# Substitutions in a minibinder against a WbqC family protein

A site that mixes aromatic rings with charged groups and exposed backbone poses a difficult chemical problem. A binder has to cover the nonpolar surfaces while replacing the hydrogen bonds that polar groups lose when water is displaced. The target here, a bacterial WbqC family protein, presented such a site, built largely from loops, to a helical minibinder of 77 residues.

Target sequence: MKVGIIQSNFLPWRGYFDFIREVDLFILEDDVQYTKGDWRNRNRIKTPRGAEWITVPVRYKQTSQLIQDTPIDYSTSWAKKTLNRIRESYRMAPHFEPYFSELDELLTQPAASIADLNLSLIRWVCRHLEIDTPLGFSRDYRPSGTKTERVVSILKQVGATAYLSGPTGANYLVPHLFDEAGICLEYKKYDFPEYEQIYPPFDPGVSVVDLLFMKGAEAKFFLDRTKEQQA

Starting binder sequence: GEAAERDLTEAIQQFIAGDIDIEELGEAFDRNADASPEVILRLAQRFGENPSFADLMDQRFLLGKLDYEAVREAKRQ

Folding the sequences together gives this model.
Amino acid sequence: MKVGIIQSNFLPWRGYFDFIREVDLFILEDDVQYTKGDWRNRNRIKTPRGAEWITVPVRYKQTSQLIQDTPIDYSTSWAKKTLNRIRESYRMAPHFEPYFSELDELLTQPAASIADLNLSLIRWVCRHLEIDTPLGFSRDYRPSGTKTERVVSILKQVGATAYLSGPTGANYLVPHLFDEAGICLEYKKYDFPEYEQIYPPFDPGVSVVDLLFMKGAEAKFFLDRTKEQQA
Amino acid sequence: GEAAERDLTEAIQQFIAGDIDIEELGEAFDRNADASPEVILRLAQRFGENPSFADLMDQRFLLGKLDYEAVREAKRQ
């Protein structure tokens, strides 16, 4: 059983979903500290001026606030503003509907936290990409220790035989801790075909919604080339 | 070189401290796009445990002109 462990992200890039597709269990690590100003609550879309950030405002009180405990700030009309910006950019995309109407429902439905919103959106994208990988939560596996030890503690709880890490993990993970646990340590490789985006030049790092709007049901074929989707 | 590494190190430390955001960190990498693989490896070794930095590195270097084998081989040495 191959496992991945990554924090939830707001409407992440297609590589995030290819990661989910490659593993047998994908664990959302939202029981760690919320980091201000990163992918937890924001991502980029294409616009005529280039790639621009869309952001879900959160109530951040500092200190050890966890991602799973970070409320969305509903004091503004952020969902309407975000949806208007997405419509402005993508209304002429070949597959704008039905994805835009579904996204509208998901963003306007109240969520208890940024983590809950991210989960709803991740499930929605996985459905459209035909990714059936189960999603788990690190808080359910009584994680212990820090760094590599924390990762290994979660992997033991779920009965993992392999761990898939992002490539940067090769610079800090401690391989012998995986060996001692009987867990094969693997590193993700990304090799994506380009697709036509609504505004040039091609930006491989924008939100996966760009791919859905442009390719629709064919979006699943624009994940990693080395892992062709099998019927 | 040394100037690129100093600029990137300062930007990464400011990001970790919460003084700049991930977009500003990305801009620091853009203005230092000619940084050598050895500089990039040292930064990844020093700061790679930060999840947001790791995500930036993975996303930024894996999609464009990324040579996975060169980066990982340099790390092993």

All structures and outcomes below were computed predictions, and none was tested by experiment. Each round made one or two substitutions in the best design so far and ranked the variant against it.

## Round 1: A54→L

Substituting A54→L in binder helix 4 gave a predicted loss. The alanine had rested against target T168, whereas the leucine variant could not be placed reliably on the target. A plausible inference was that the space suited a methyl group but not a larger, branched side chain. Alanine was retained.

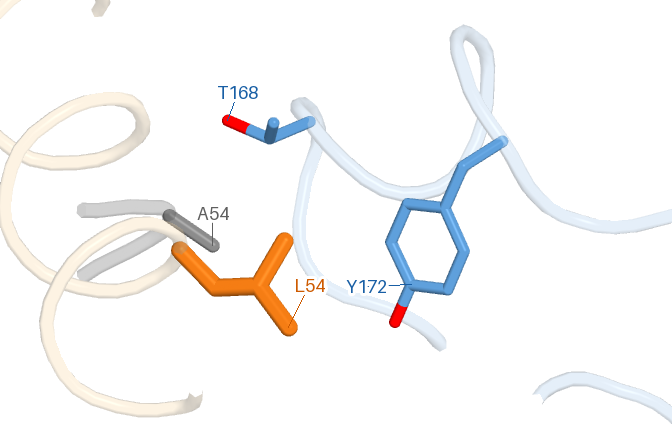
Binder A54→L near target T168 and Y172, with the old side chain in gray, the new one in orange and target residues in blue. Dashes in these pictures mark polar contacts in a single prediction; the text counts only contacts that most of the models share.

## Round 2: Q45→I

The helix 3 substitution Q45→I left the prediction essentially unchanged. Glutamine had only grazed target N171. Isoleucine packed against it, and binder R72 gained a hydrogen bond to the same asparagine. These added contacts brought no evident advantage, and the starting design remained the best so far.

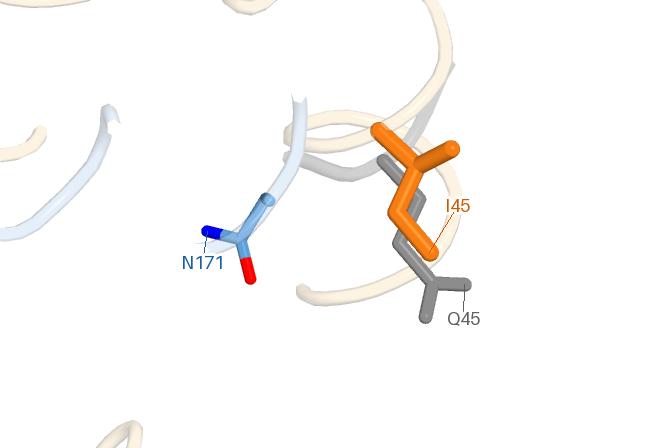
Binder Q45→I beside target N171.

## Round 3: D58→E and K75→H

A predicted loss followed from pairing D58→E in helix 4 with K75→H in helix 5. Binder D58 had lain against target G166 and P167 and hydrogen-bonded to target T168, including its backbone. Binder K75 had made no consistent contact.

The variant had no dependable binding geometry. Glutamate's extra methylene may have carried the carboxylate past its partners, although the two substitutions were not separated. Neither was kept.

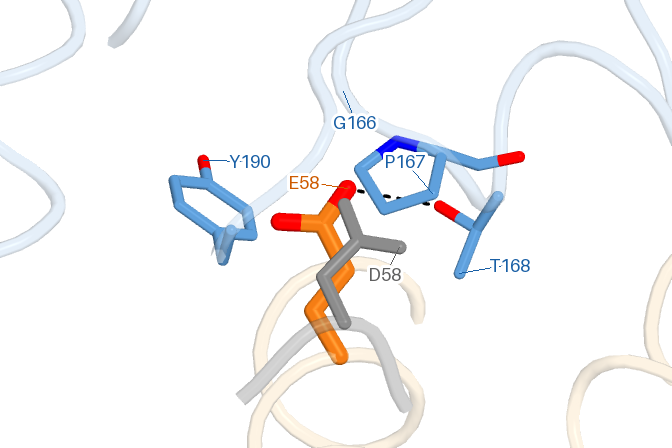
Binder D58→E with target G166, P167, T168 and Y190.

## Round 4: L56→Y and K75→S

Together, L56→Y in helix 4 and K75→S in helix 5 made little predicted difference. Tyrosine lay against target W39 as leucine had, and serine, like lysine, found no lasting partner. Binder S52 exchanged packing against target D38 for a hydrogen bond to target T35, while binder D58 added packing against target T168. An aromatic ring seemed tolerable at position 56, but the pair was not carried forward.

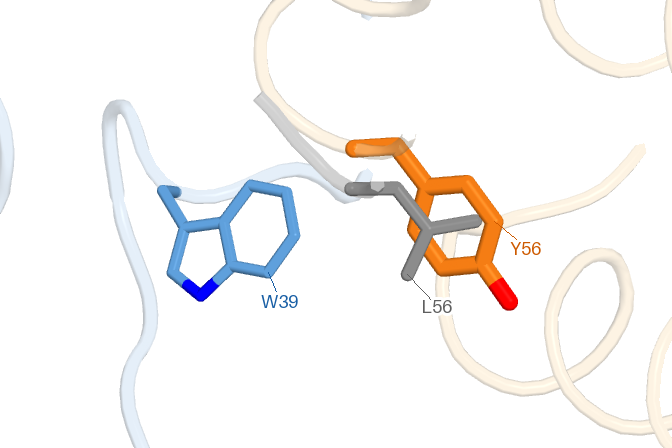
Binder L56→Y next to target W39.

## Round 5: Q45→I and R72→Y

Combining Q45→I with R72→Y in helix 5 produced neither a clear predicted gain nor a loss. This time isoleucine merely brushed target N171, as glutamine had. Arginine had made glancing contact with target P167, and tyrosine had no regular contact with the target. Both positions appeared peripheral in this design, and both kept their original residues.

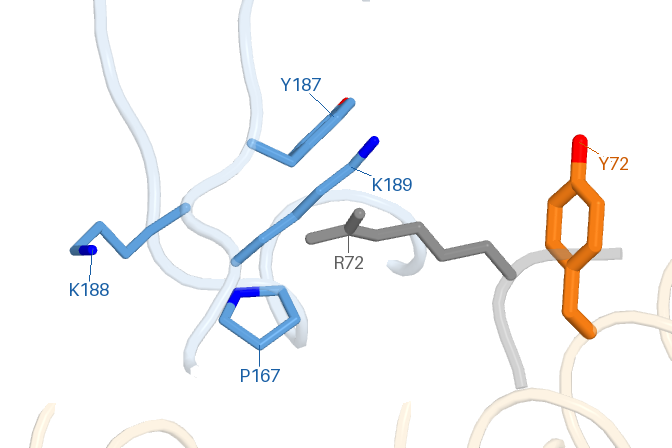
Binder R72→Y with target P167, Y187, K188 and K189.

## Round 6: E23→W and A44→Y

The substitutions E23→W in helix 2 and A44→Y in helix 3 led to a predicted loss. Binder E23 had both packed against and hydrogen-bonded to target W53, and binder A44 had sat against target N171. No convincing complex emerged for the variant. Removing the glutamate's hydrogen bond, crowding the alanine's site, or both could have been responsible. The pair was discarded.

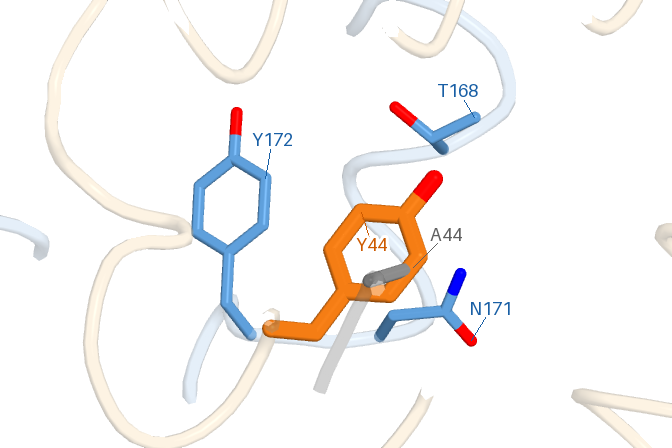
Binder A44→Y near target T168, N171 and Y172.

## Round 7: E69→F

With E69→F in helix 5, the prediction stayed about level. Glutamate had formed a salt bridge with target K189. Phenylalanine instead lay against target P167, and binder D58 added packing against target T168. Aromatic rings often pack well against proline, so the new contact may have offset the lost ion pair. The starting design was retained.

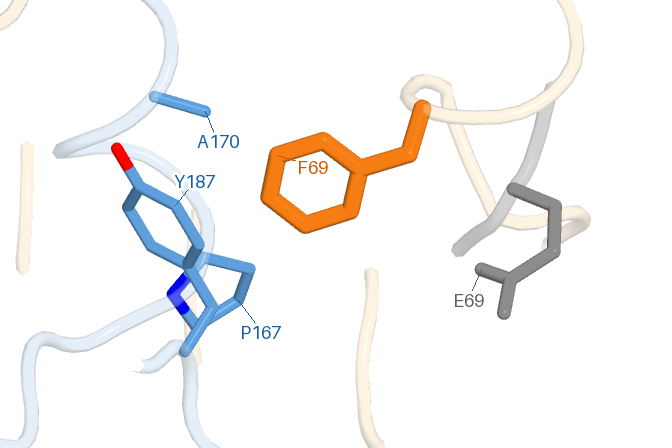
Binder E69→F with target P167, A170 and Y187, the old binder superimposed on the new pose.

## Round 8: D55→E

Lengthening an acidic side chain in helix 4 by D55→E brought a predicted gain. Aspartate had packed against target W39 and formed a salt bridge with target R40. Glutamate preserved both interactions and added a hydrogen bond to target N9. Nearby, binder S52 gained a hydrogen bond to target R40 and stopped packing against target D38.

Because the charge was unchanged, the benefit probably came from reach: an extra methylene can let a carboxylate meet a further polar partner. This variant became the best design so far.

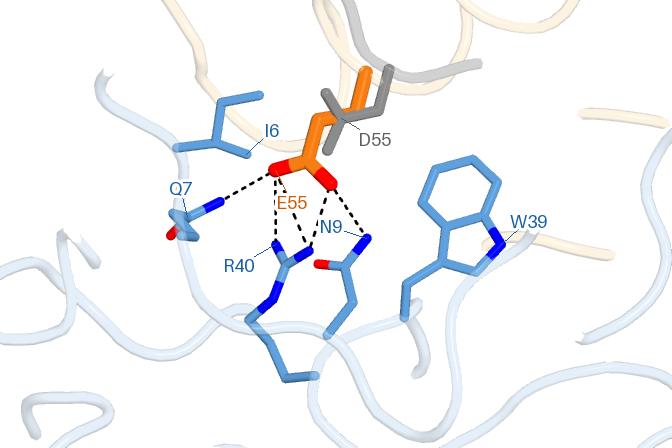
Binder D55→E among target I6, Q7, N9, W39 and R40.

## Round 9: M57→L and L62→E

Adding M57→L and L62→E, both in helix 4, caused a large predicted loss. Binder M57 had contacted target T168, and binder L62 had lain against target W13, P167 and Y190. The variant's position on the target was uncertain.

Placing a carboxylate among those rings would probably strip away its water with little compensation. However, exchanging flexible methionine for branched leucine could also have disturbed the fit. Both substitutions were dropped.

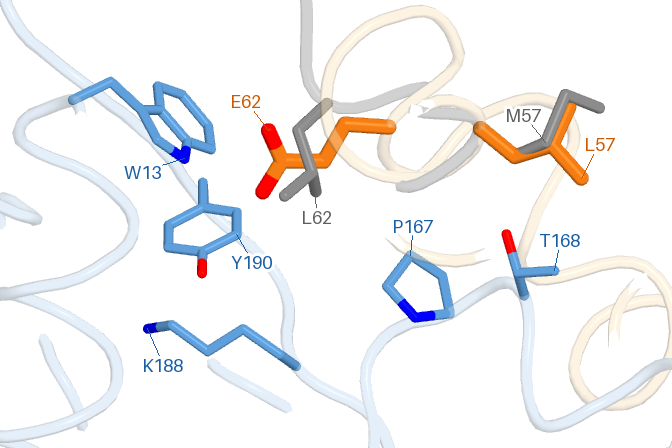
Binder L62→E and M57→L with target W13, P167, T168, K188 and Y190, the variant overlaid on the earlier design's pose.

## Round 10: G48→W and S52→Q

The loop substitution G48→W, made with S52→Q in helix 4, resulted in a large predicted loss. Glycine had lightly touched target T168 and Y172, while serine had hydrogen-bonded to target T35, D38 and R40. No reliable bound arrangement was found afterward.

Glutamine may have been too long for the serine's compact polar network. Equally, tryptophan may have crowded the target or restricted a loop that needed glycine's flexibility. The best design so far still carried only D55→E.

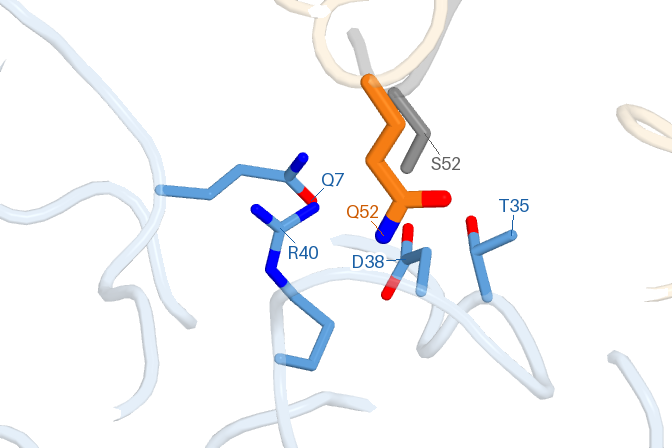
Binder S52→Q with target Q7, T35, D38 and R40, the variant placed on the earlier design's pose.

## Round 11: L62→A

A large predicted gain came from L62→A in helix 4. Leucine had packed against target W13, P167 and Y190, whereas alanine touched W13 and Y190 but no longer P167.

The contacts alone did not explain the improvement. Possibly leucine was too bulky here, and a methyl group let the helix settle more comfortably while keeping the surface nonpolar. Alanine was carried forward alongside E55.

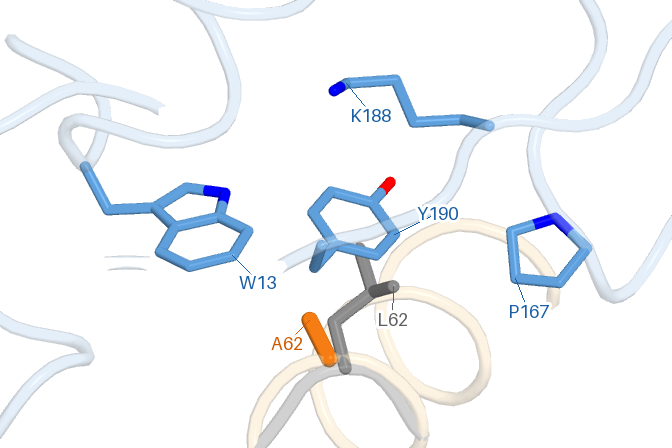
Binder L62→A with target W13, P167, K188 and Y190.

## Round 12: D58→L

Making helix 4 more hydrophobic through D58→L gave a predicted loss. Leucine packed against target F19, P167, K188 and Y190, but the aspartate's hydrogen bonds to target T168 and contact with target G166 disappeared. Elsewhere, binder F15 lost its packing against target T35 and D38, and binder S52 lost its hydrogen bond to T35.

New contacts, including a salt bridge between binder E69 and target K189, evidently did not compensate. Taken with round 3, this suggested that a short, polar side chain at position 58 helped align the binder. Aspartate stayed.

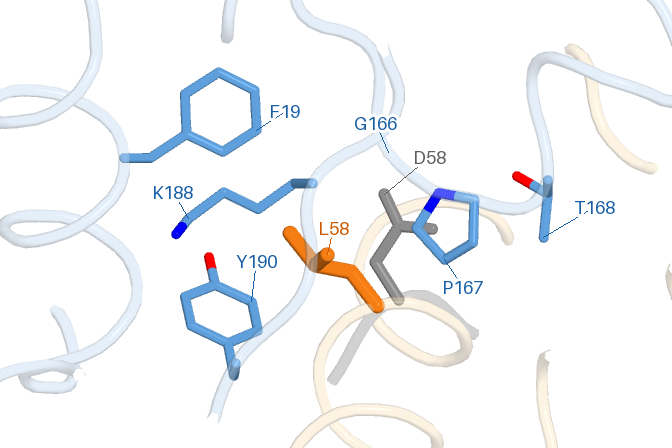
Binder D58→L with target F19, G166, P167, T168, K188 and Y190.

## Round 13: Q45→T

The prediction held steady after Q45→T in helix 3. Threonine, like glutamine, only skimmed target N171 and Y172, so shortening this polar side chain apparently cost little and added little. The substitution was not adopted.

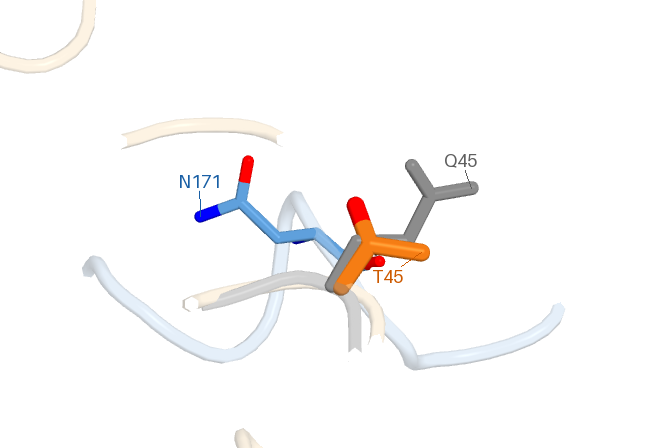
Binder Q45→T beside target N171.

## Round 14: L56→F and L63→E

Two helix 4 substitutions, L56→F and L63→E, together yielded a predicted gain. Phenylalanine touched target W39 more lightly than leucine had, and glutamate preserved the packing against target P204, so the direct contacts offered no clear explanation.

Elsewhere, binder E55 gained packing against target I6, the backbone of binder D58 hydrogen-bonded to target T168, and binder Q59 hydrogen-bonded to target W13. Binder Y68 lost its contacts with T168, and binder R72 lost a hydrogen bond to target N171. Helix 4 may have become better seated at some expense to helix 5. Neither substitution could be credited alone, and both entered the best design so far.

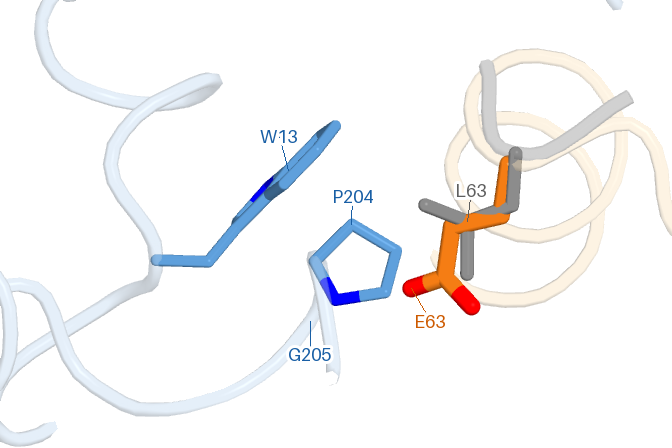
Binder L63→E near target W13, P204 and G205.

## Round 15: Q45→R

Introducing a positive charge in helix 3 with Q45→R produced a predicted loss. Glutamine now packed against target N171, and arginine did likewise, but the backbone of binder D58 lost its hydrogen bond to target T168. Since isoleucine and threonine had been tolerated in earlier designs, arginine's length or charge may have disturbed the neighboring interface. Glutamine was kept.

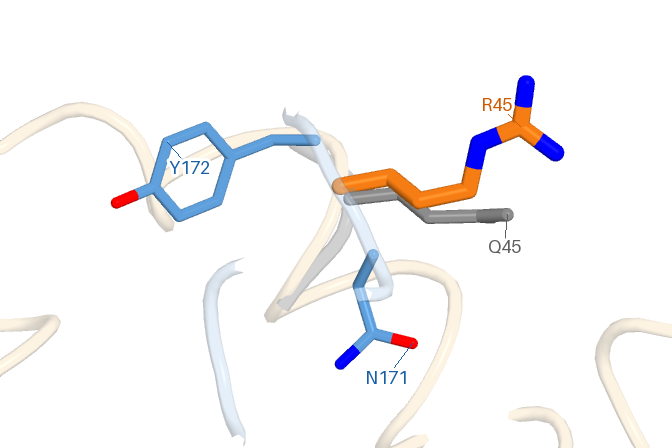
Binder Q45→R with target N171 and Y172.

## The design with D55→E, L56→F, L62→A and L63→E

The best design overall carried these four substitutions, all in helix 4, and showed a large predicted gain over the start. Its interface was modelled with confidence.

Final binder sequence: GEAAERDLTEAIQQFIAGDIDIEELGEAFDRNADASPEVILRLAQRFGENPSFAEFMDQRFAEGKLDYEAVREAKRQ

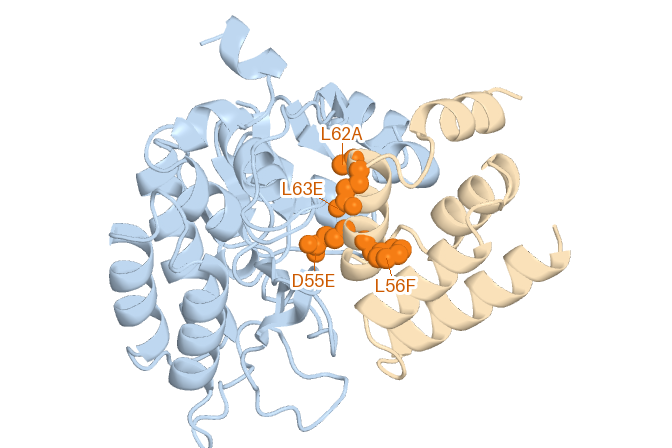
The whole final complex, with the target in pale blue, the binder in pale orange and side chains that differ from the start as orange spheres.

## What the predictions favored

The predictions favored an interface centered on binder helix 4, with polar side chains matched in length to their partners. Glutamate at 55 reached target Q7, N9 and R40, while the shorter aspartate suited position 58 against target T168. Serine at 52 hydrogen-bonded to target Q7, T35, D38 and R40, although it was never varied alone. Position 62 favored a small, nonpolar residue against target W13 and Y190, and binder F56 and E63 were favored as a pair.

Other modelled contacts supported this core without being tested individually. Binder Q59 engaged target W13, W39 and G205. Binder I22 lay against target W39 and W53 and made a backbone hydrogen bond with target G37, while binder E23 hydrogen-bonded to W53. Binder D21 and E49 formed salt bridges with target R42 and K147, respectively.

In the binder, the predictions disfavored leucine at 54 or 58 and arginine at 45. Paired substitutions also counseled caution, less conclusively, about large aromatics at 23, 44 and 48, longer side chains at 52 and 58, and a negative charge at 62. Extra hydrophobic contact at peripheral positions 45 and 69 offered no clear predicted gain.